Scientist: The target is a DUF4258 domain-containing protein from Chloroflexota: MSANLVITDHARQRMARRNVSKQQLSFILEHGEETHCAGARLVHLRRKDIPEPLRRVDKFARLEGVTVVLSSDSPTVMTVWRNRRHGLRRIRDKPRYSC

The starting binder is a nanobody, with both chains numbered sequentially: QVKLQESGGGLVQPGGSLRLSCASSVPISIFKRVGWYRQAPGKQRELVAGILLRGIERYADSVKGRFTISRDDAKNTVFLQMNSLTTEDTAVYYCNAHLKRGGDESDYWGQGTQVTVSS

The predicted pose of the binder on its target:
């Protein structure tokens, strides 16, 4: 629903593979935590970033751990990552993980 | 004590333009999100435009292409440029800012400014 958001073909492919809709992308951008890494803006959705009522709704609860990678200088979604769920290593250094 | 104060409303003819301003008592950069809502008589308050992240904006379908939200961090001010106004845009417009600190979240609202579009 963002009028100025551009989604690259690569990002669209990654979103499809991870079953992330445009609505869910907007949700992550609205609620997620922004950090910066090596010239990119990263928006990561933690469980605590999901409003309480929506944590029980699968459509939104399953977005926990998704990261949206934005261009540093335009409203462009470059790609989407999902943290490894199984065998979770504690990612001690988010910049290292995000780069 | 976050305070938001809207200005720039008024009476305008259909097809006209207005620019709303929202002055913040604190730096705009501390807010997670800022935006504009409106409420017409007999209707529920609805989102008009929002800045989700720096450079990332969202608009209601009814205003897309006609309204533009922006911010000036140096002036601690959020703007709503409203073009091609119609009578359906008549409402009280509210500035909103969302602060997120640690695990706590707070919403702040201005008092509202009336926009009336009438021939």
């Amino acid at each position: 629903m963002s009028a100025n958001l551009v989604i690259t073909d690569h990002a669209r492919q990654r979103m499809a593979r991870r079953n992330v809709s445009k609505q869910q992308l907007s949700f992550i951008l609205e609620h997620g935590e922004e950090t910066h890494c090596a010239g990119a803006r990263l928006v990561h959705l933690r469980r605590k970033d999901i409003p309480e009522p929506l944590r029980r709704v699968d459509k939104f609860a399953r977005l926990e751990g998704v990261t949206v990678v934005l261009s540093s200088d335009s409203p462009t979604v470059m790609t989407v990552w999902r943290n490894r769920r199984h065998g979770l290593r504690r990612i001690r250094d988010k910049p290292r993980y995000s780069c | 004590q976050v305070k938001l104060q809207e200005s720039g409303g008024g009476l305008v003819q259909p097809g006209g333009s207005l620019r709303l301003s929202c002055a913040s008592s604190v730096p705009i950069s501390i807010f997670k999100r800022v935006g504009w809502y409106r409420q017409a008589p007999g209707k529920q308050r609805e989102l008009v435009a929002g800045i989700l992240l720096r450079g990332i904006e969202r608009y209601a379908d009814s205003v897309k292409g006609r309204f533009t939200i922006s911010r000036d961090d140096a002036k601690n001010t959020v703007f709503l440029q409203m073009n091609s106004l119609t009578t359906e845009d008549t409402a009280v417009y509210y500035c909103n800012a969302h602060l997120k600190r640690g695990g706590d979240e707070s919403d702040y609202w201005g008092q509202g400014t009336q926009v009336t579009v009438s021939s």

Every structure and outcome here is a computed prediction, plausible but unverified by measurement.

Is binding to the target diminished in the nanobody's R33S mutant?

Colleague: Yes, predicted binding is greatly diminished. In the starting design, our reference, R33 of CDR1 rests against target E30 and hydrogen-bonds to its backbone. Serine is probably too short to do the same, although the mutant has no reliable binding pose to confirm that.

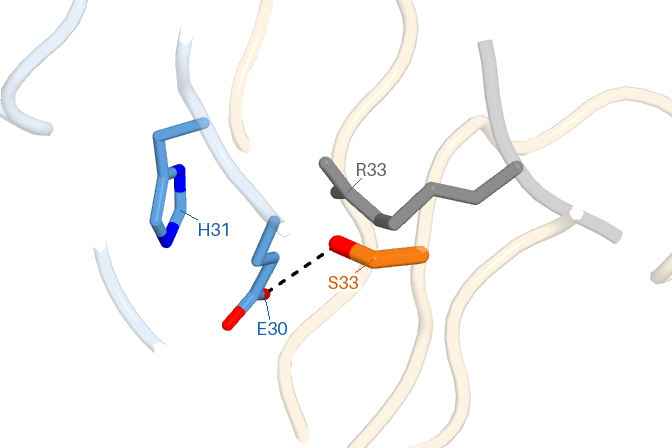
R33S beside target E30 and H31, with the old side chain gray, the new one orange and target residues blue. Only one of the repeated predictions is pictured each time, with dashes for its possible hydrogen bonds; the text follows the consensus of the predictions, so the two can differ.

Scientist: Does R54G/E57F/R58K make the association less stable?

Colleague: Yes, it is predicted to be much less stable, with no clear docking position. In CDR2, R54 and E57 make backbone hydrogen bonds to target R41 and N4 respectively, while R58 touches target M1 and forms a salt bridge with target E30. Glycine might loosen the loop, or phenylalanine crowd it, but their effects can't be separated.

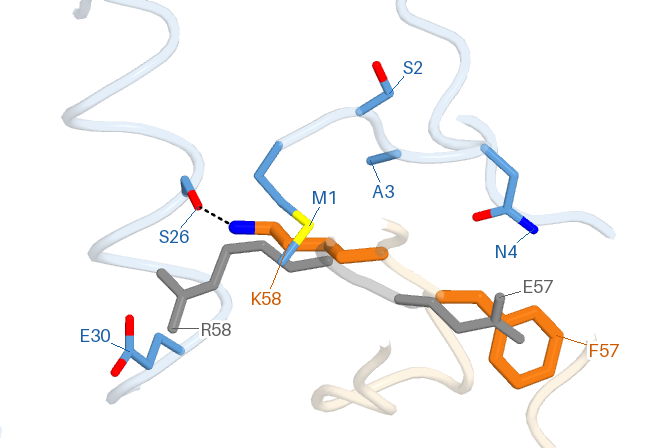
R58K and E57F near target M1, N4 and E30.

Scientist: Rate R33K/L53F/R58N as positive, negative or null for affinity.

Colleague: Strongly negative, by prediction, and no convincing complex emerges. Both binder arginines that meet target E30 change at once, one losing its charge. Binder L53, which lies against target L29 and E34, also becomes a larger, more rigid aromatic. Any of these could be responsible.

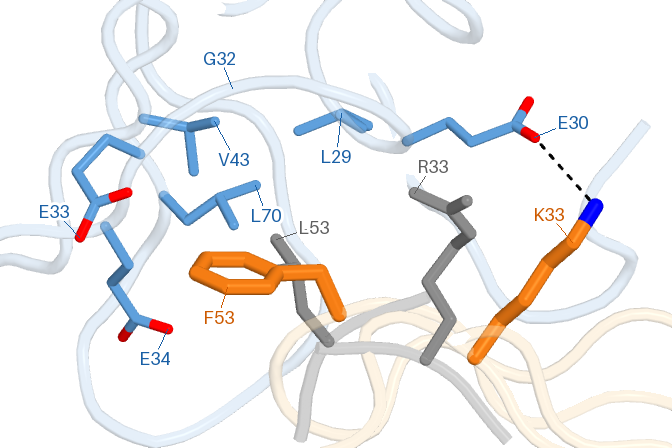
L53F and R33K with target L29, E30, E34 and V43.

Scientist: Summarise the binding consequence of R54N alone.

Colleague: Sharply reduced binding is expected. Binder R54 sits close to target R41, so removing its positive charge ought to ease repulsion, and its hydrogen bond uses the backbone, which asparagine retains. Yet the mutant can't be placed reliably on the target. The contacts don't explain this one.

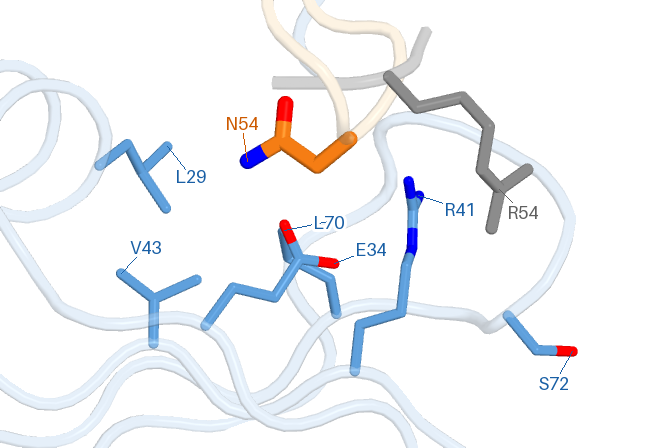
R54N near target E34, R41 and V43.

Scientist: Is binding diminished with R33Q?

Colleague: Yes, heavily diminished in the prediction, again without a settled pose. Glutamine is longer than serine and can donate hydrogen bonds, but it apparently can't replace arginine beside target E30. Since both single substitutions fail, charge or reach may matter here in the starting design.

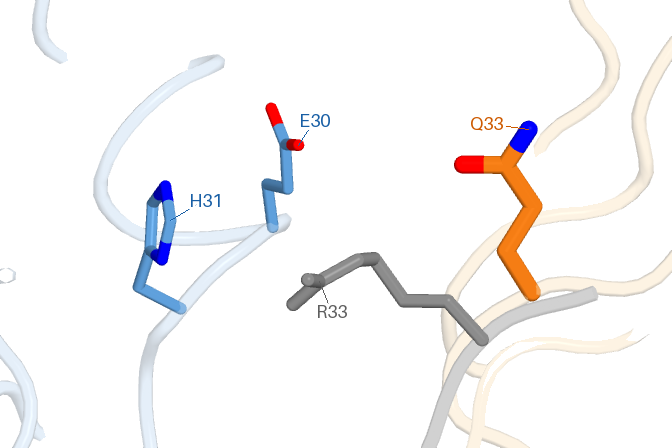
R33Q beside target E30 and H31.

Scientist: Does R58I/K100H/S106A make the complex less stable?

Colleague: Yes, its modelled stability falls a long way, leaving the geometry uncertain. Isoleucine can't keep R58's salt bridge to target E30, and a mostly neutral histidine is a poor substitute for K100 of CDR3 in its salt bridge to target D49. Binder S106 has no lasting contact. Removing both charges is a plausible cause, though neither is isolated here.

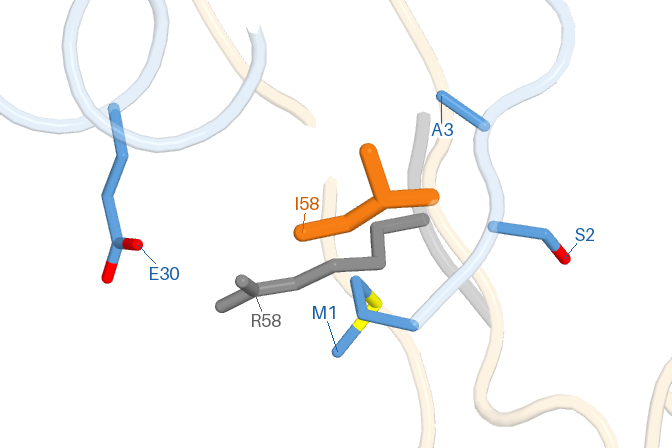
R58I with target M1, S2, A3 and E30.

Scientist: How would you rate L53P/I56L/R58K for affinity?

Colleague: The prediction is very negative, with no dependable bound structure. Proline would constrain CDR2 and shorten the side chain that meets target L29 and E34. Leucine changes the branching where binder I56 fits against target L5 and P75, while lysine keeps the charge at 58. I suspect the proline, but that is inference.

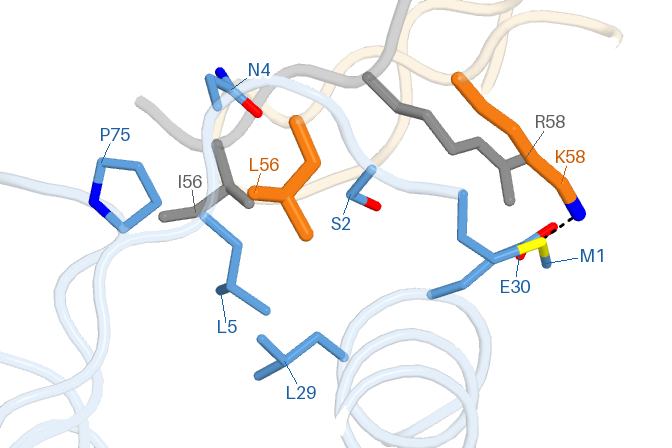
I56L and R58K near target M1, L5, E30 and P75.

Scientist: What is the binding consequence of R58K/G102D/S106A?

Colleague: Predicted binding is enhanced, and this becomes the reference. Binder K58 keeps the salt bridge to target E30 and the contact with M1, and adds target A3. The new D102 grazes target K48, putting an acid near a positive charge, while A106 makes no steady contact. Binder K100 also gains a hydrogen bond to the backbone of target H31. The gain belongs to the set, but it suggests that R58K wasn't the main problem in the earlier combinations.

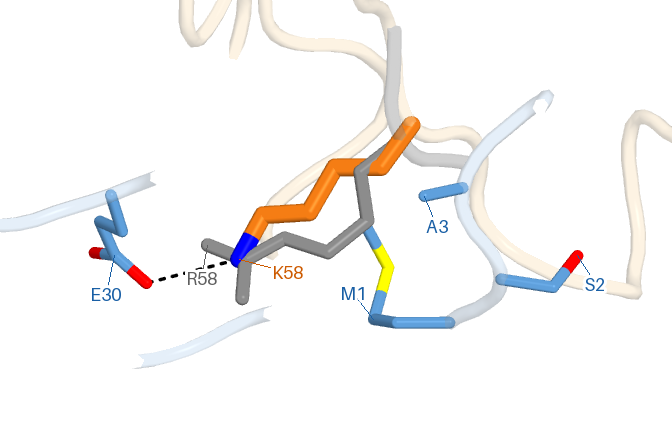
R58K beside target M1, A3 and E30.

Scientist: Is binding diminished when V34L/R54S/G55I is added?

Colleague: No, it is predicted to be enhanced, and all three are carried forward. Binder S54 hydrogen-bonds to target R41 without setting another positive charge beside it. I55 keeps the backbone bond to target N4 and supplies a hydrophobic side chain against target S74 and P75. Binder L34, like the valine before it, has no consistent contact.

The neighbours adjust too. Binder K32 now leans on target E30, L52 reaches target L29, and the L53 backbone bonds to target R41. Meanwhile R33 loses its contacts with target E30, and I56 leaves target P75. Added packing and reduced repulsion may both help, though R54N shows that removing the charge isn't sufficient.

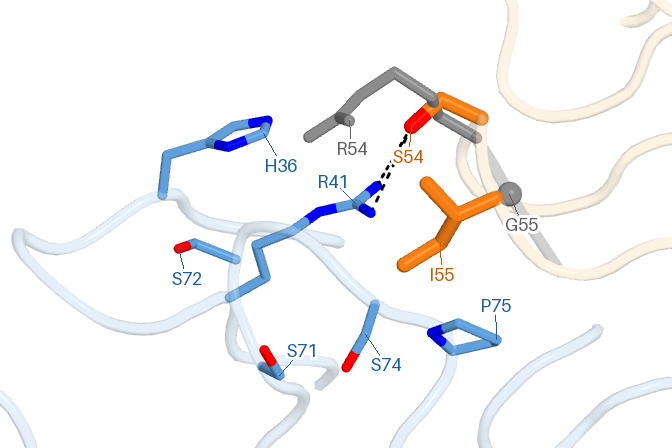
G55I and R54S with target R41, S74 and P75.

Scientist: Does the reversion K58R make the association less stable?

Colleague: No, the modelled association becomes more stable, so the reference takes arginine back. Either residue forms the salt bridge to target E30, but now binder R33 rests on E30 again and I55 reaches target D73. Arginine's broader charged group may seat the surrounding loops better. This also hints that the earlier gain came from G102D/S106A.

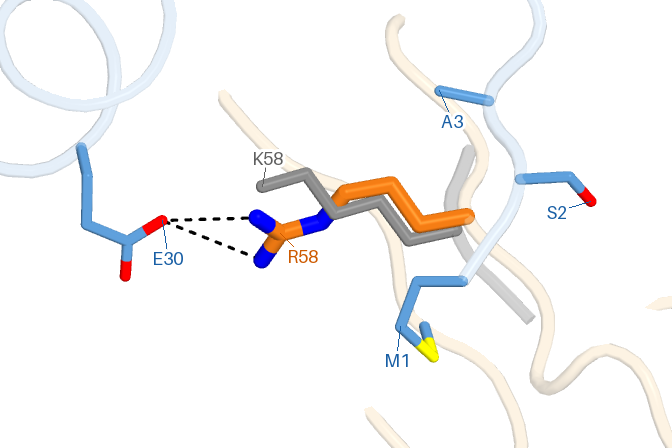
K58R near target M1 and E30.

Scientist: Rate S54T/I56T/Y59H for affinity.

Colleague: Strongly negative in the model, and the nanobody shifts on the target. T54 hydrogen-bonds to target R41, which S54 only brushes in the current reference. But T56 touches target M1, whereas I56 now lies on target L5 and P75, and H59 loses Y59's backbone pairing with target S2. Binder K100 gains contacts along target G32 to E34, while binder R33, L47 and I55 lose packing. A smaller, more polar residue at 56 may suit the hydrophobic patch poorly.

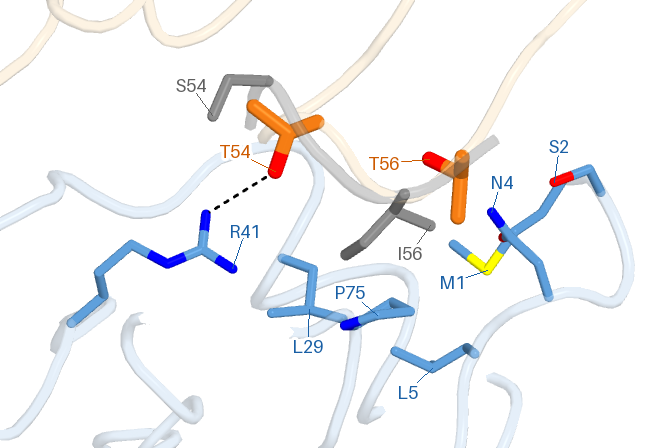
I56T and S54T with target M1, L5, R41 and P75.

Scientist: Summarise what R58Q does to binding.

Colleague: Predicted binding is essentially unaltered, and the reference keeps R58. Glutamine replaces the salt bridge to target E30 with a hydrogen bond. Binder R33 comes away from E30, while K100 is no longer close to the like charge of target R46. A neutral hydrogen-bond donor seems adequate at 58 in this background.

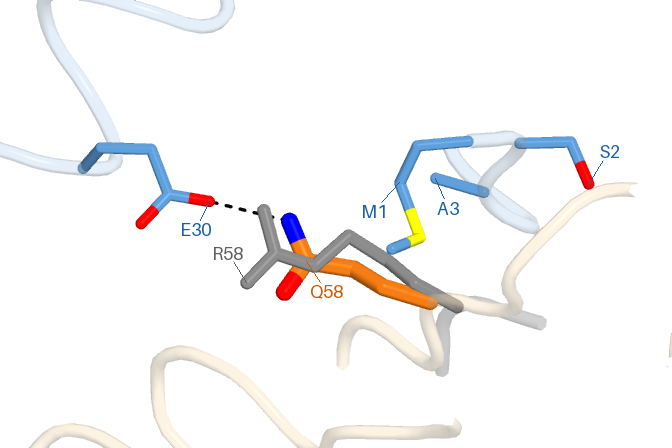
R58Q beside target M1 and E30.

Scientist: Is binding diminished in the L52K/L53S/Y59F mutant?

Colleague: Yes, computed binding is severely diminished, and no trustworthy pose remains. Both binder leucines cover target L29, and L53 also meets target E34 and V43. A charged lysine and a small serine would probably dismantle that hydrophobic contact. Y59F looks milder, because binder Y59 pairs with target S2 through its backbone, but it isn't tested alone.

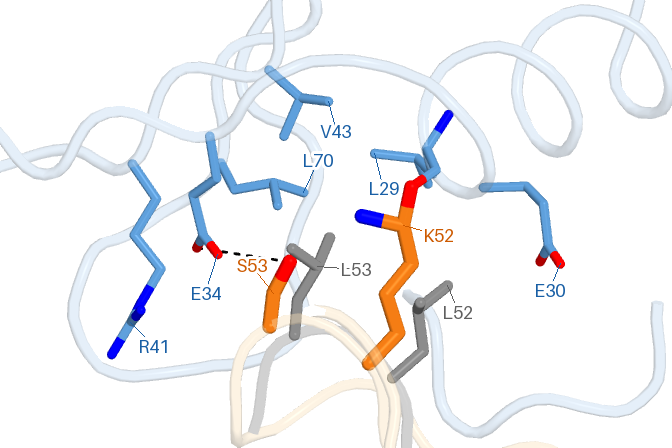
L53S and L52K near target L29, E34 and V43.

Scientist: Does K32M/I56W/K100R make the association less stable?

Colleague: Yes, far less stable by prediction, with no well-defined complex. Binder K32 hydrogen-bonds to the backbone of target L29, E30 and G32, at the end of a helix, where exposed carbonyls suit a positive amine. Methionine can't supply those bonds. Tryptophan may be too bulky against target L5 and P75, and arginine may disturb K100's fit with target H31 and D49. Their shares of the loss are unknown.

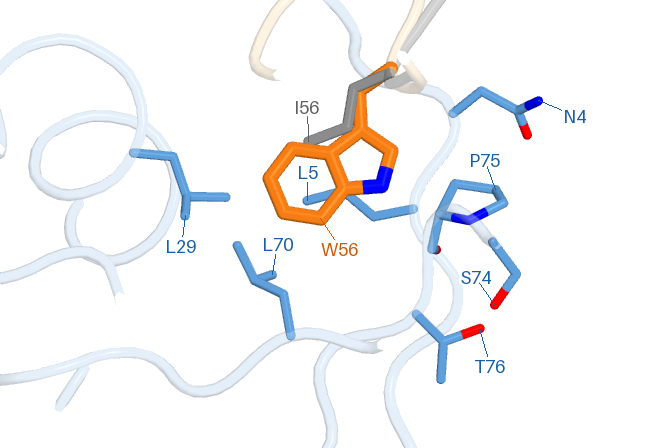
I56W among target L5, L29, L70 and P75.

Scientist: Is L53Y/I55H/Y59V positive, negative or null for affinity?

Colleague: It is expected to be strongly negative, with the binder repositioned. Y53 still meets target L29, adds L70 and P75, and hydrogen-bonds to E34, but gives up target V43 and R41. Binder residue 55 moves from target D73, S74 and P75 to L5, and V59 no longer pairs with target S2. Binder S29 and S54 find new contacts, while K32 loses its bonds to target L29 and G32. The rings may force an arrangement whose new contacts don't repay the lost ones.

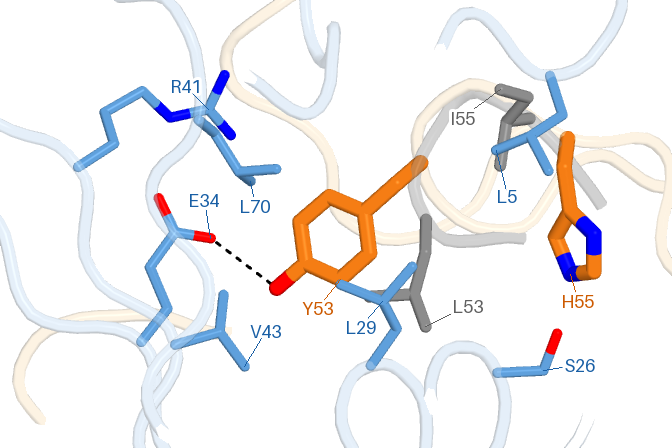
L53Y and I55H near target L5, L29, E34 and L70, with the old binder laid onto the new pose.

Scientist: Summarise the binding consequence of H98G/D104G/E105T.

Colleague: Enhanced binding is predicted, making this the reference. None of these CDR3 positions touches the target steadily, before or after. However, binder D102 gains a salt bridge to target R46 and settles against K48, and K100 now lies against target E33. Binder R33 and E57 lose packing on target E30 and N4 respectively. The glycines may let the loop bend toward the basic patch, or removing two acids may change how it sits; either effect would be indirect.

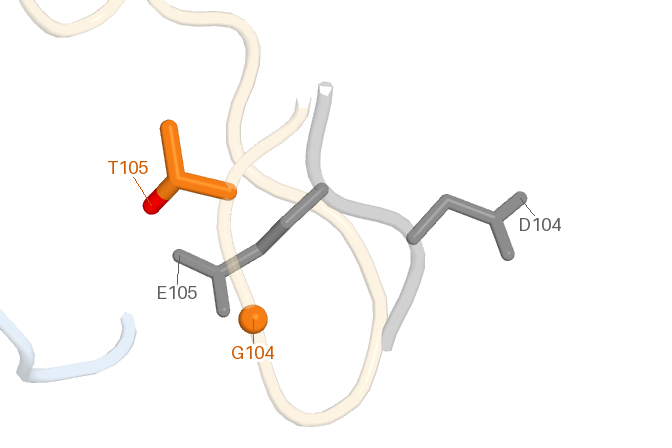
D104G and E105T, with the old binder laid onto the new pose and no target residue close enough to draw.

Scientist: Which design is best overall?

Colleague: That last one, which is predicted to bind far better than the start. It carries V34L/R54S/G55I/H98G/G102D/D104G/E105T/S106A: QVKLQESGGGLVQPGGSLRLSCASSVPISIFKRLGWYRQAPGKQRELVAGILLSIIERYADSVKGRFTISRDDAKNTVFLQMNSLTTEDTAVYYCNAGLKRDGGTADYWGQGTQVTVSS

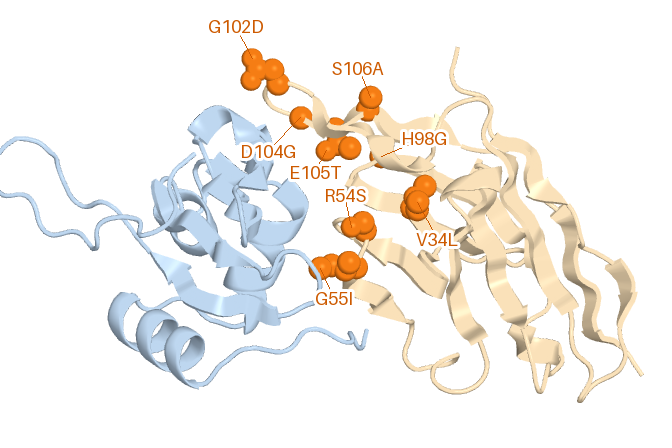
The whole final complex, with the target pale blue, the binder pale orange and side chains that differ from the start as orange spheres.

Scientist: What does this target want from a binder?

Colleague: The predictions favor hydrogen-bond donors around target E30: binder K32 for the nearby backbone, and R33 and R58 for salt bridges, with glutamine tolerated at 58. In CDR2 they favor aliphatic side chains, with L52 and L53 on target L29, I55 on target S74 and P75, and I56 on target L5. A small serine suits binder position 54. The backbones of binder E57 and Y59 pair with target N4 and S2. In CDR3, complementary charges are preferred, with K100 facing target D49 and D102 facing target R46 and K48.

They argue against serine or glutamine at binder position 33 and asparagine at 54, at least in the starting design. Polar or aromatic replacements at 52, 53, 55 and 56 also look risky, as does removing the amine of K32, though that evidence comes only from combined mutations.